Substitutions at the interface between a nanobody and a Prochlorococcus phosphoribosyltransferase

The target is a putative uracil phosphoribosyltransferase from the marine cyanobacterium Prochlorococcus, possibly only one domain of it. Enzymes of this family attach a ribose-phosphate group to uracil. Its sequence is: MSMTLRVVIPPHPLISHWLSILRIESTPPPIYAAGLAQIGKWLSYEAIRDWIPYKKEKIITKRGQTEGLLVDQAIPIYVLPNMPGGFELWQGARELIPNSTLCIGKIPNSIENTAGVILYWDQICTGKSLLANLKLVKEQGIQQVQIRVITAVASSQGLKDIGELFPELTIYAACIDPEITETNELVPGIGNPLERLNTRMTEQH

The site combines several kinds of surface. Greasy side chains come from W51, P53, L69 and I75, and an aromatic ring from Y54. Charge comes from R6, R49 and K56 on the positive side and D50 on the negative. The chain's first residues, M1 to T4, lie at the edge.

The binder is a nanobody, a single antibody domain that binds mainly through three loops, CDR1, CDR2 and CDR3. The starting sequence is: QVQLVETGGGLVQPGGSLRLSCTASGFTFGKGQMTWYRQAPGKQRELVAVISNSESYTNYTDSVRGRFTISRDNTKNMVYLQMNSLKPEDTAVYYCNVIFSPSWGQGTQVTVSS

The structures and outcomes below are all computed, judged from modelled interfaces and not measured. The starting design's own pose is too uncertain to show which residues touch. It serves as the first current lead.

What might Q33M do in CDR1? It replaces a polar side chain with a greasy, flexible one, and no reliable contact is known for Q33. The substitution is predicted to improve binding, so M33 joins the current lead. The new side chain lightly meets the target's D50 and R148. Methionine may simply be cheaper to bury than glutamine, though contacts this light explain little.

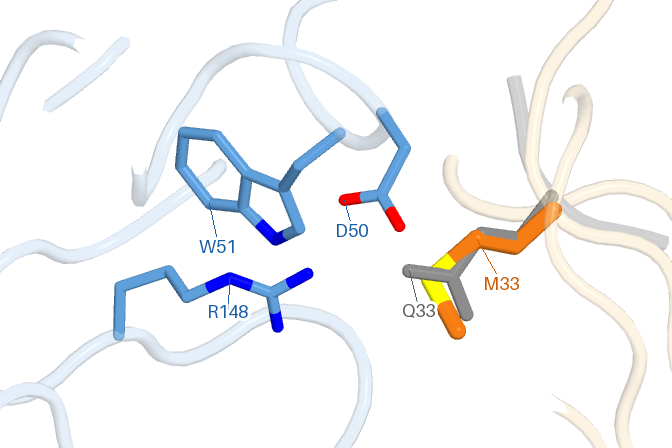
Q33M, with the old side chain in gray, the new one in orange and the target's D50, W51 and R148 in blue. Each close-up shows one of several predicted models, with close polar atoms joined by dashes; some don't hold up in repeat predictions, and the text doesn't count them.

In CDR3, I99 rests against the target's V145 and Q146. Can proline take its place, as I99P? The calculation strongly disfavors it, and I99 stays. P99 has no dependable placement in the model. Proline stiffens the backbone, which may not suit this loop while F100 is its neighbor.

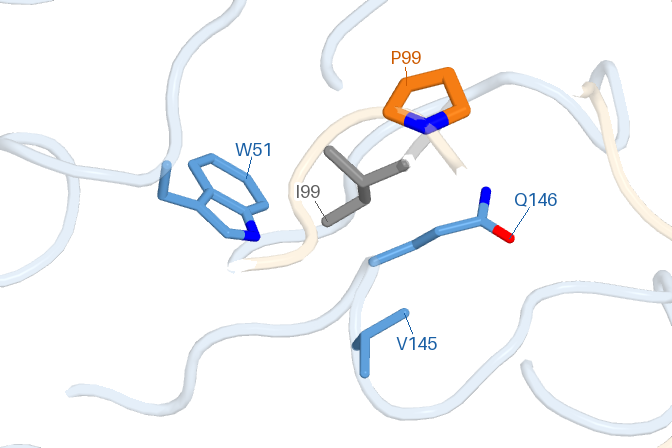
I99P, drawn with the target's W51, V145 and Q146.

The next step pairs Y57D in CDR2 with S101Y in CDR3. Y57 lies against the target's R6, while S101 only grazes T114. Does an acid near an arginine pay off? The pair is predicted to destabilize the complex severely, and the current lead is unchanged. Neither new residue is placed reliably. Opposite charge apparently does not make up for the lost tyrosine ring, although S101Y may share the blame.

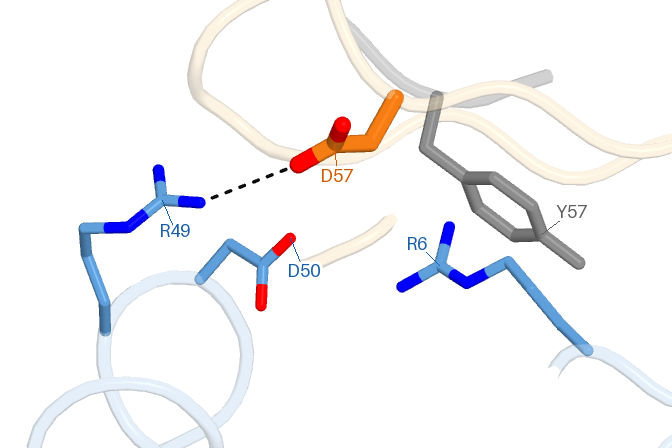
Y57D, drawn with the target's R6, R49 and D50.

How much does the hydroxyl of Y57 matter? Y57F removes it and keeps the ring that meets R6. Predicted affinity is essentially unchanged, and Y57 is retained. F57 still lies against R6, which suggests that the ring, more than the hydroxyl, does the work here.

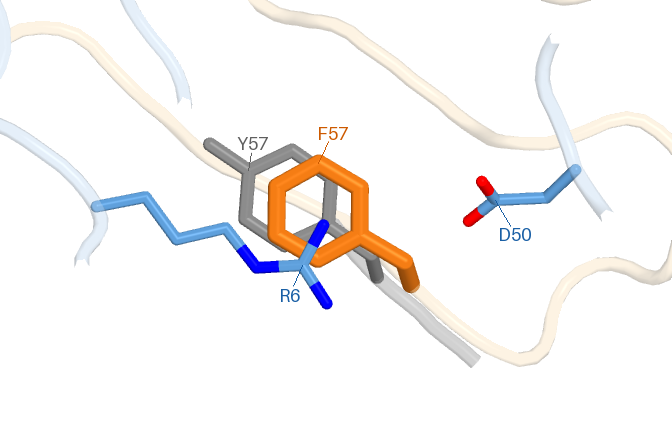
Y57F, drawn with the target's R6 and D50.

V50, also in CDR2, makes slight contact with the target's M3. Would threonine, similar in size but more polar, serve as well? V50T is a poorer predicted binder, so V50 remains. T50 has no contact that can be read with confidence. A polar group is probably a weaker partner for methionine's greasy side chain.

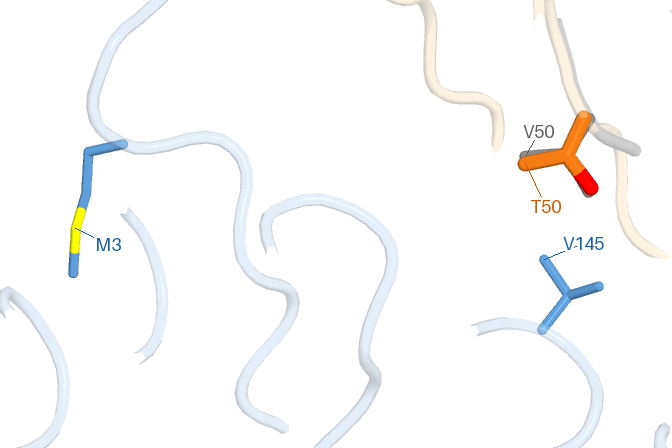
V50T, drawn with the target's M3 and V145.

F100 in CDR3 sits among the target's W51, P53, I75, A115, G116 and Q146. Does a still larger ring fill this pocket better? F100W is predicted to impair binding badly, and F100 stays. The model gives W100 no trustworthy position. Tryptophan may be too bulky for the space.

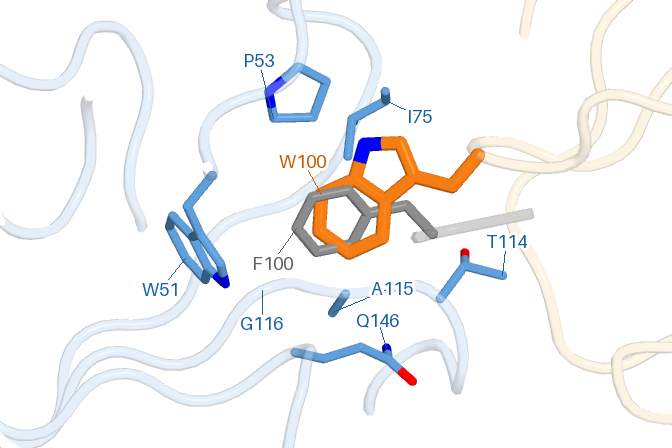
F100W, drawn with the target's W51, P53, I75, T114, A115, G116 and Q146.

What if the pocket residue shrinks instead, while proline returns beside it? This step combines I99P with F100L, starting from I99 against V145 and Q146 and F100 in its pocket. Predicted affinity increases greatly, and both substitutions enter the current lead. L100 keeps W51, P53, I75, G116 and Q146, while P99 now meets W51. P102 moves from T114 to I75, and two CDR2 contacts disappear: S52 with D50, and N53's hydrogen bond to Y54. Since I99P alone fares far worse, F100L is what makes proline workable, perhaps because leucine is smaller. F100L alone is untested.

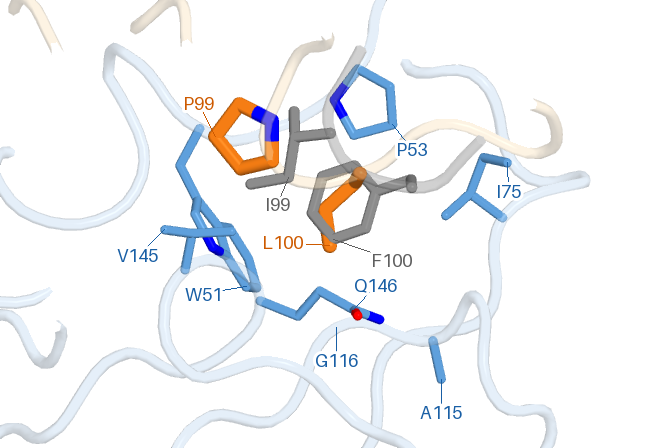
I99P and F100L, drawn with target residues including W51, P53, I75, V145 and Q146.

G32 in CDR1 touches the target's D50 lightly, and S101 does the same with T114. Do larger polar side chains, G32H and S101Q, add anything? Together they are disfavored by the calculation, and the current lead stands. This happens even though H32 hydrogen-bonds to the backbone of I52 and lies against Y54, and P102 regains T114. Q101 finds no lasting partner. The contacts do not explain the loss.

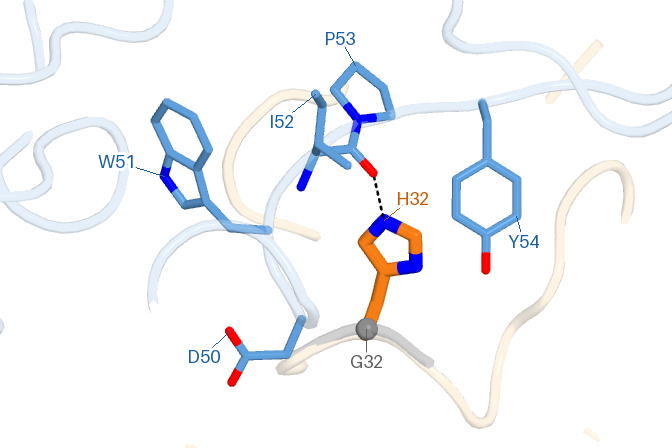
G32H, drawn with the target's D50, W51, I52, P53 and Y54.

M33 now has a backbone-to-backbone hydrogen bond with the target's D50, and its side chain rests there too. K31 lightly touches R49 and D50. What follows from K31F with M33E? The result is a much poorer predicted binder, and neither substitution is kept. Both new residues lack a reliable placement. E33 would bring negative charge toward D50, a likely source of repulsion, but the two changes are not separated.

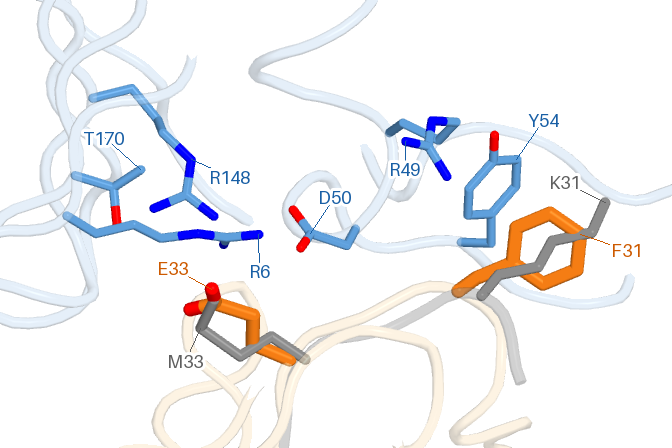
K31F and M33E laid onto the earlier design's pose, with target residues including R49, D50, Y54 and R148.

Can three positions change at once? F27L alters a CDR1 residue that skims Y54, P99E replaces the proline against W51, and L100I reshapes the residue in the pocket. The trio is predicted to destabilize the complex by a wide margin, leaving the current lead as it was. No new contact can be read reliably. An acid is a doubtful replacement for a greasy residue beside W51, but any of the three could be responsible.

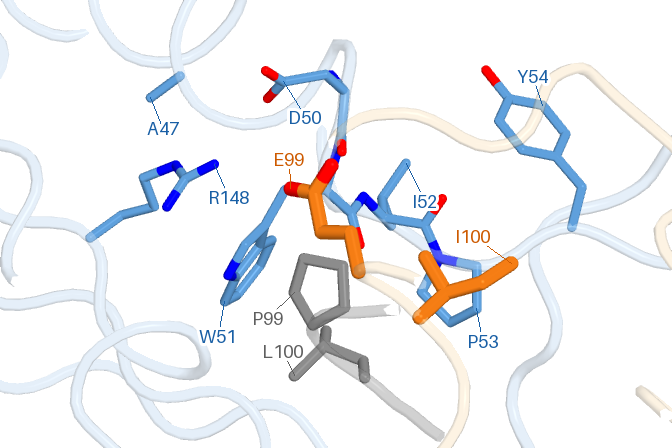
P99E and L100I laid onto the earlier design's pose, with target residues including D50, W51, P53 and Y54.

T28 in CDR1 brushes the target's L69. Does a greasier side chain of similar size, T28V, do better? Predicted affinity decreases, and T28 is kept. Yet V28 still touches L69 and adds a light contact with Y54, so the contacts give no reason for the drop.

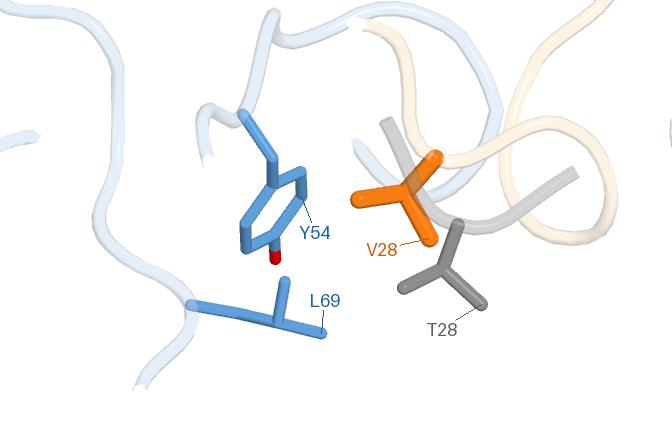
T28V, drawn with the target's Y54 and L69.

K31F now appears with G32A and N53D. K31 grazes R49 and D50, G32 grazes D50, and N53 in CDR2 has no steady partner. Is an acid near R49 enough to help? The calculation strongly disfavors the combination, and the current lead holds. D53 does form a salt bridge with R49, but it also sits close to D50, where like charges should repel. F31 lies on Y54, and A32 still only skims D50. The three effects cannot be divided.

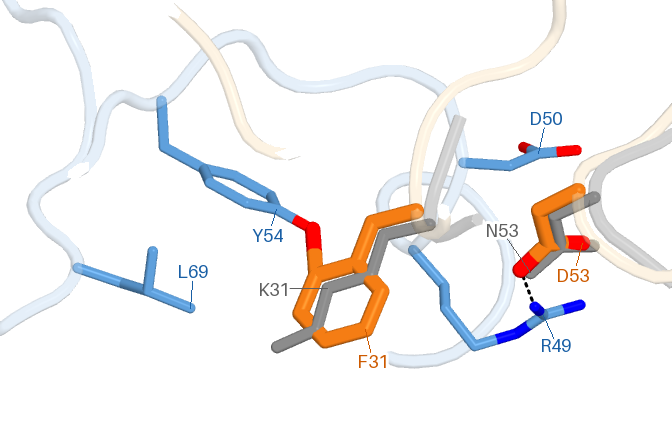
K31F and N53D, drawn with the target's R49, D50, Y54 and L69.

What happens when G32A is joined by P102G, which strips the side chain from a CDR3 proline resting on I75? Binding is predicted to be greatly impaired, and both old residues stay. Neither replacement is placed dependably. Glycine offers I75 no side chain and loosens the loop, which may matter, although G32A is not ruled out as a cause.

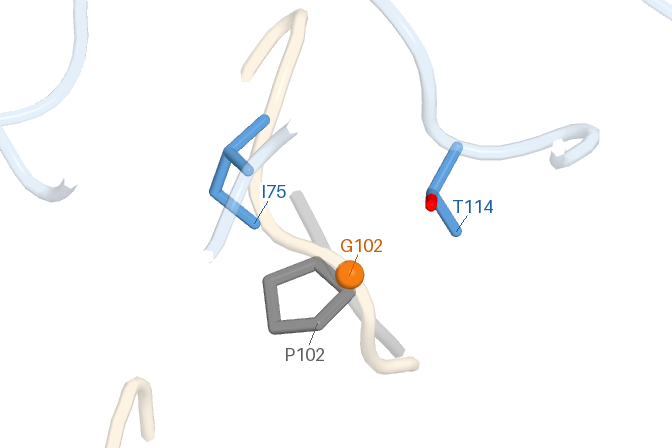
P102G, drawn with the target's I75 and T114.

Three CDR1 substitutions come next: F27M, T28V and G32M. In the current lead, F27 skims Y54, T28 brushes L69 and G32 barely reaches D50. Does V28 fare differently in this company? The set is a better predicted binder, and all three are carried forward. M32 now covers D50, W51 and Y54, while V28 lies against Y54, K56 and L69. M27 keeps its light touch on Y54. More greasy surface against Y54 and its neighbors probably helps. T28V alone scores as a loss, so the gain depends on its partners.

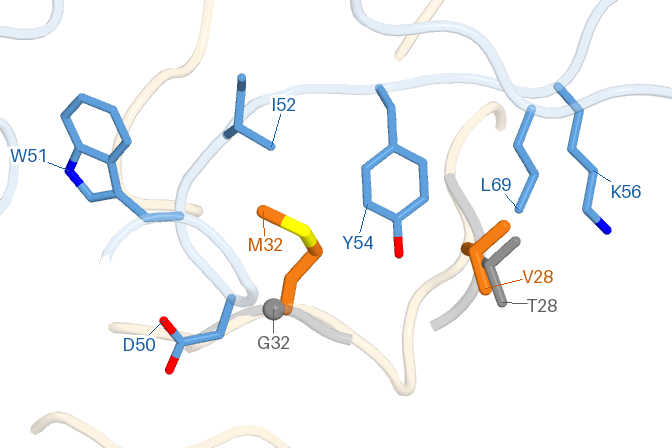
T28V and G32M, drawn with the target's D50, W51, I52, Y54, K56 and L69.

In the new lead, K31 rests on Y54, and S101 lightly meets I75 and T114. Can K31F and S101G be tolerated here? Together they are predicted to destabilize the complex heavily, so neither is kept. F31 turns up against L69, G101 has no steady contact, and the pose shifts. V28 loses Y54 and L69, and M32 loses D50. Phenylalanine may compete with V28 for L69, but this step does not say which substitution does the damage.

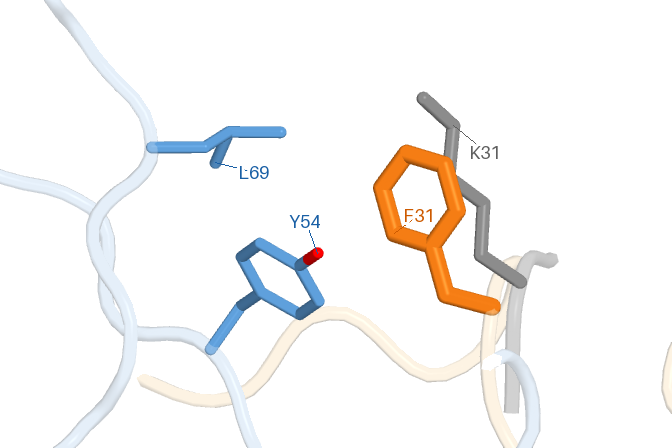
K31F, drawn with the target's Y54 and L69.

G26L, N53R and L100N alter all three loops. G26 lightly touches Y54, K55 and K56. N53 now hydrogen-bonds to R49 and rests on D50, and L100 fills its pocket. Does the interface survive? Predicted affinity falls sharply, and the current lead is retained. None of the new side chains is positioned reliably. Polar N100 is a poor match for a pocket lined by W51 and P53, though the other two changes may contribute.

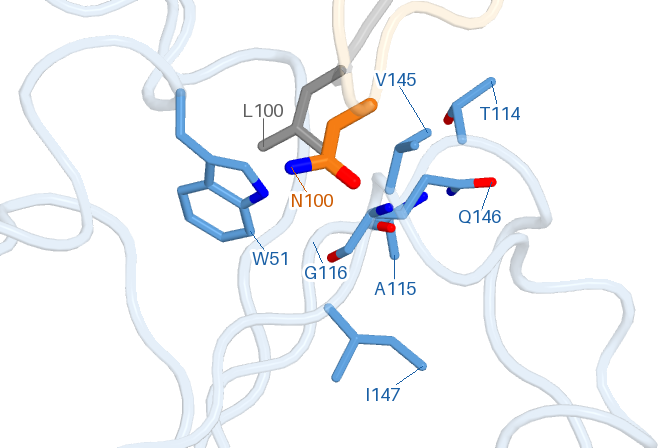
L100N laid onto the earlier design's pose, with target residues including W51, G116, V145 and Q146.

Is K31F harmful by itself? K31 lies against Y54, and here nothing else changes. The single substitution is a far poorer predicted binder, so K31 stays. F31 has no dependable pose. Losing lysine's positive charge may matter, but the contact with Y54 does not settle the reason.

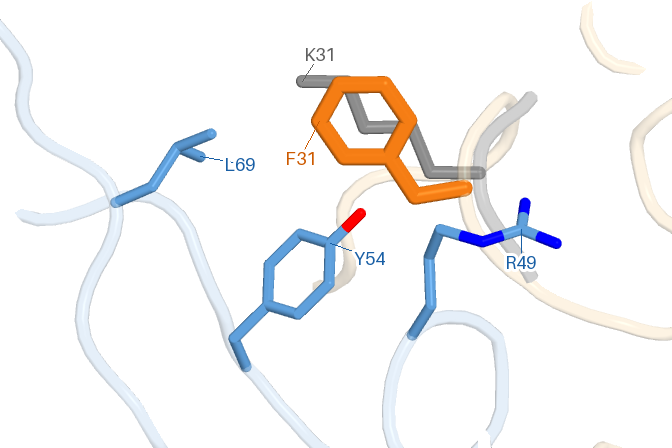
K31F laid onto the earlier design's pose, with the target's R49, Y54 and L69.

S52 lightly touches R6, and Y57 lies against it. What do S52A and Y57R do together? The calculation disfavors them strongly, and the current lead is unchanged. A52 keeps its slight contact, while R57 sits near R6 with the same charge. Repulsion there is a plausible cause, though S52A is not tested separately.

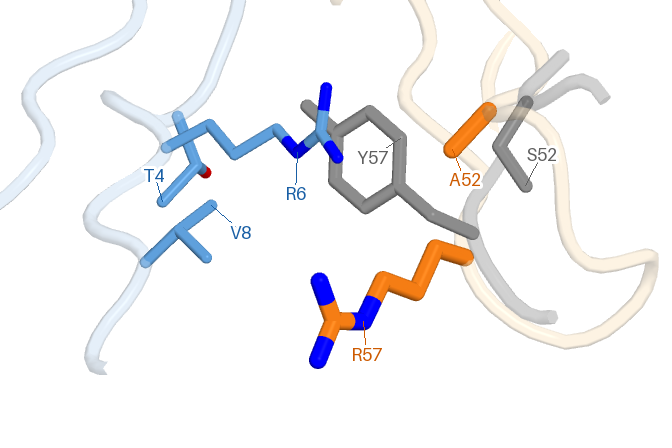
S52A and Y57R, drawn with the target's T4, R6 and V8.

The overall best is therefore the lead carrying Q33M, I99P, F100L, F27M, T28V and G32M. It is predicted to bind far better than the starting design, with moderate confidence in its modelled interface. Its sequence is: QVQLVETGGGLVQPGGSLRLSCTASGMVFGKMMMTWYRQAPGKQRELVAVISNSESYTNYTDSVRGRFTISRDNTKNMVYLQMNSLKPEDTAVYYCNVPLSPSWGQGTQVTVSS

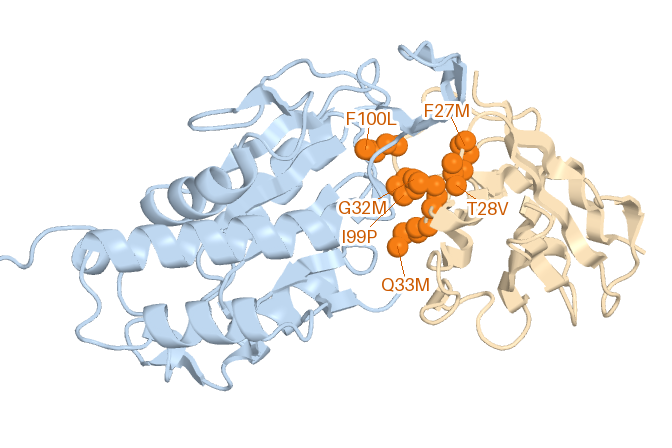
The whole final complex, with the target in pale blue, the binder in pale orange and the side chains that differ from the start as orange spheres.

What does this target want from a binder? The predictions favor a compact greasy residue at position 100, set among W51, P53, G116 and Q146. Leucine works beside P99, while tryptophan fails alone, and isoleucine and asparagine fail within larger sets. P99 is favored only with L100.

In CDR1, the predictions favor greasy M32 and V28 around Y54, introduced together with M27, and a lysine at 31. M33 suits the place beside D50, where an acid is a poor prospect. In CDR2, an aromatic ring at 57 suits R6. Aspartate and arginine there both appear in failed pairs, so charge of either sign looks risky. N53 bonds to R49 and rests on D50, and both charged replacements occur in failed sets. V50 is better left greasy.

Other modelled contacts are untested by substitution: Y37 with Q143, L47 with M3 and E168, N59 with M3 and the backbone of T4, and D62 with M1 and S2. Keeping them is the cautious choice. Above all, the predictions favor judging neighbors together, since both I99P and T28V lose alone yet belong to combinations that gain.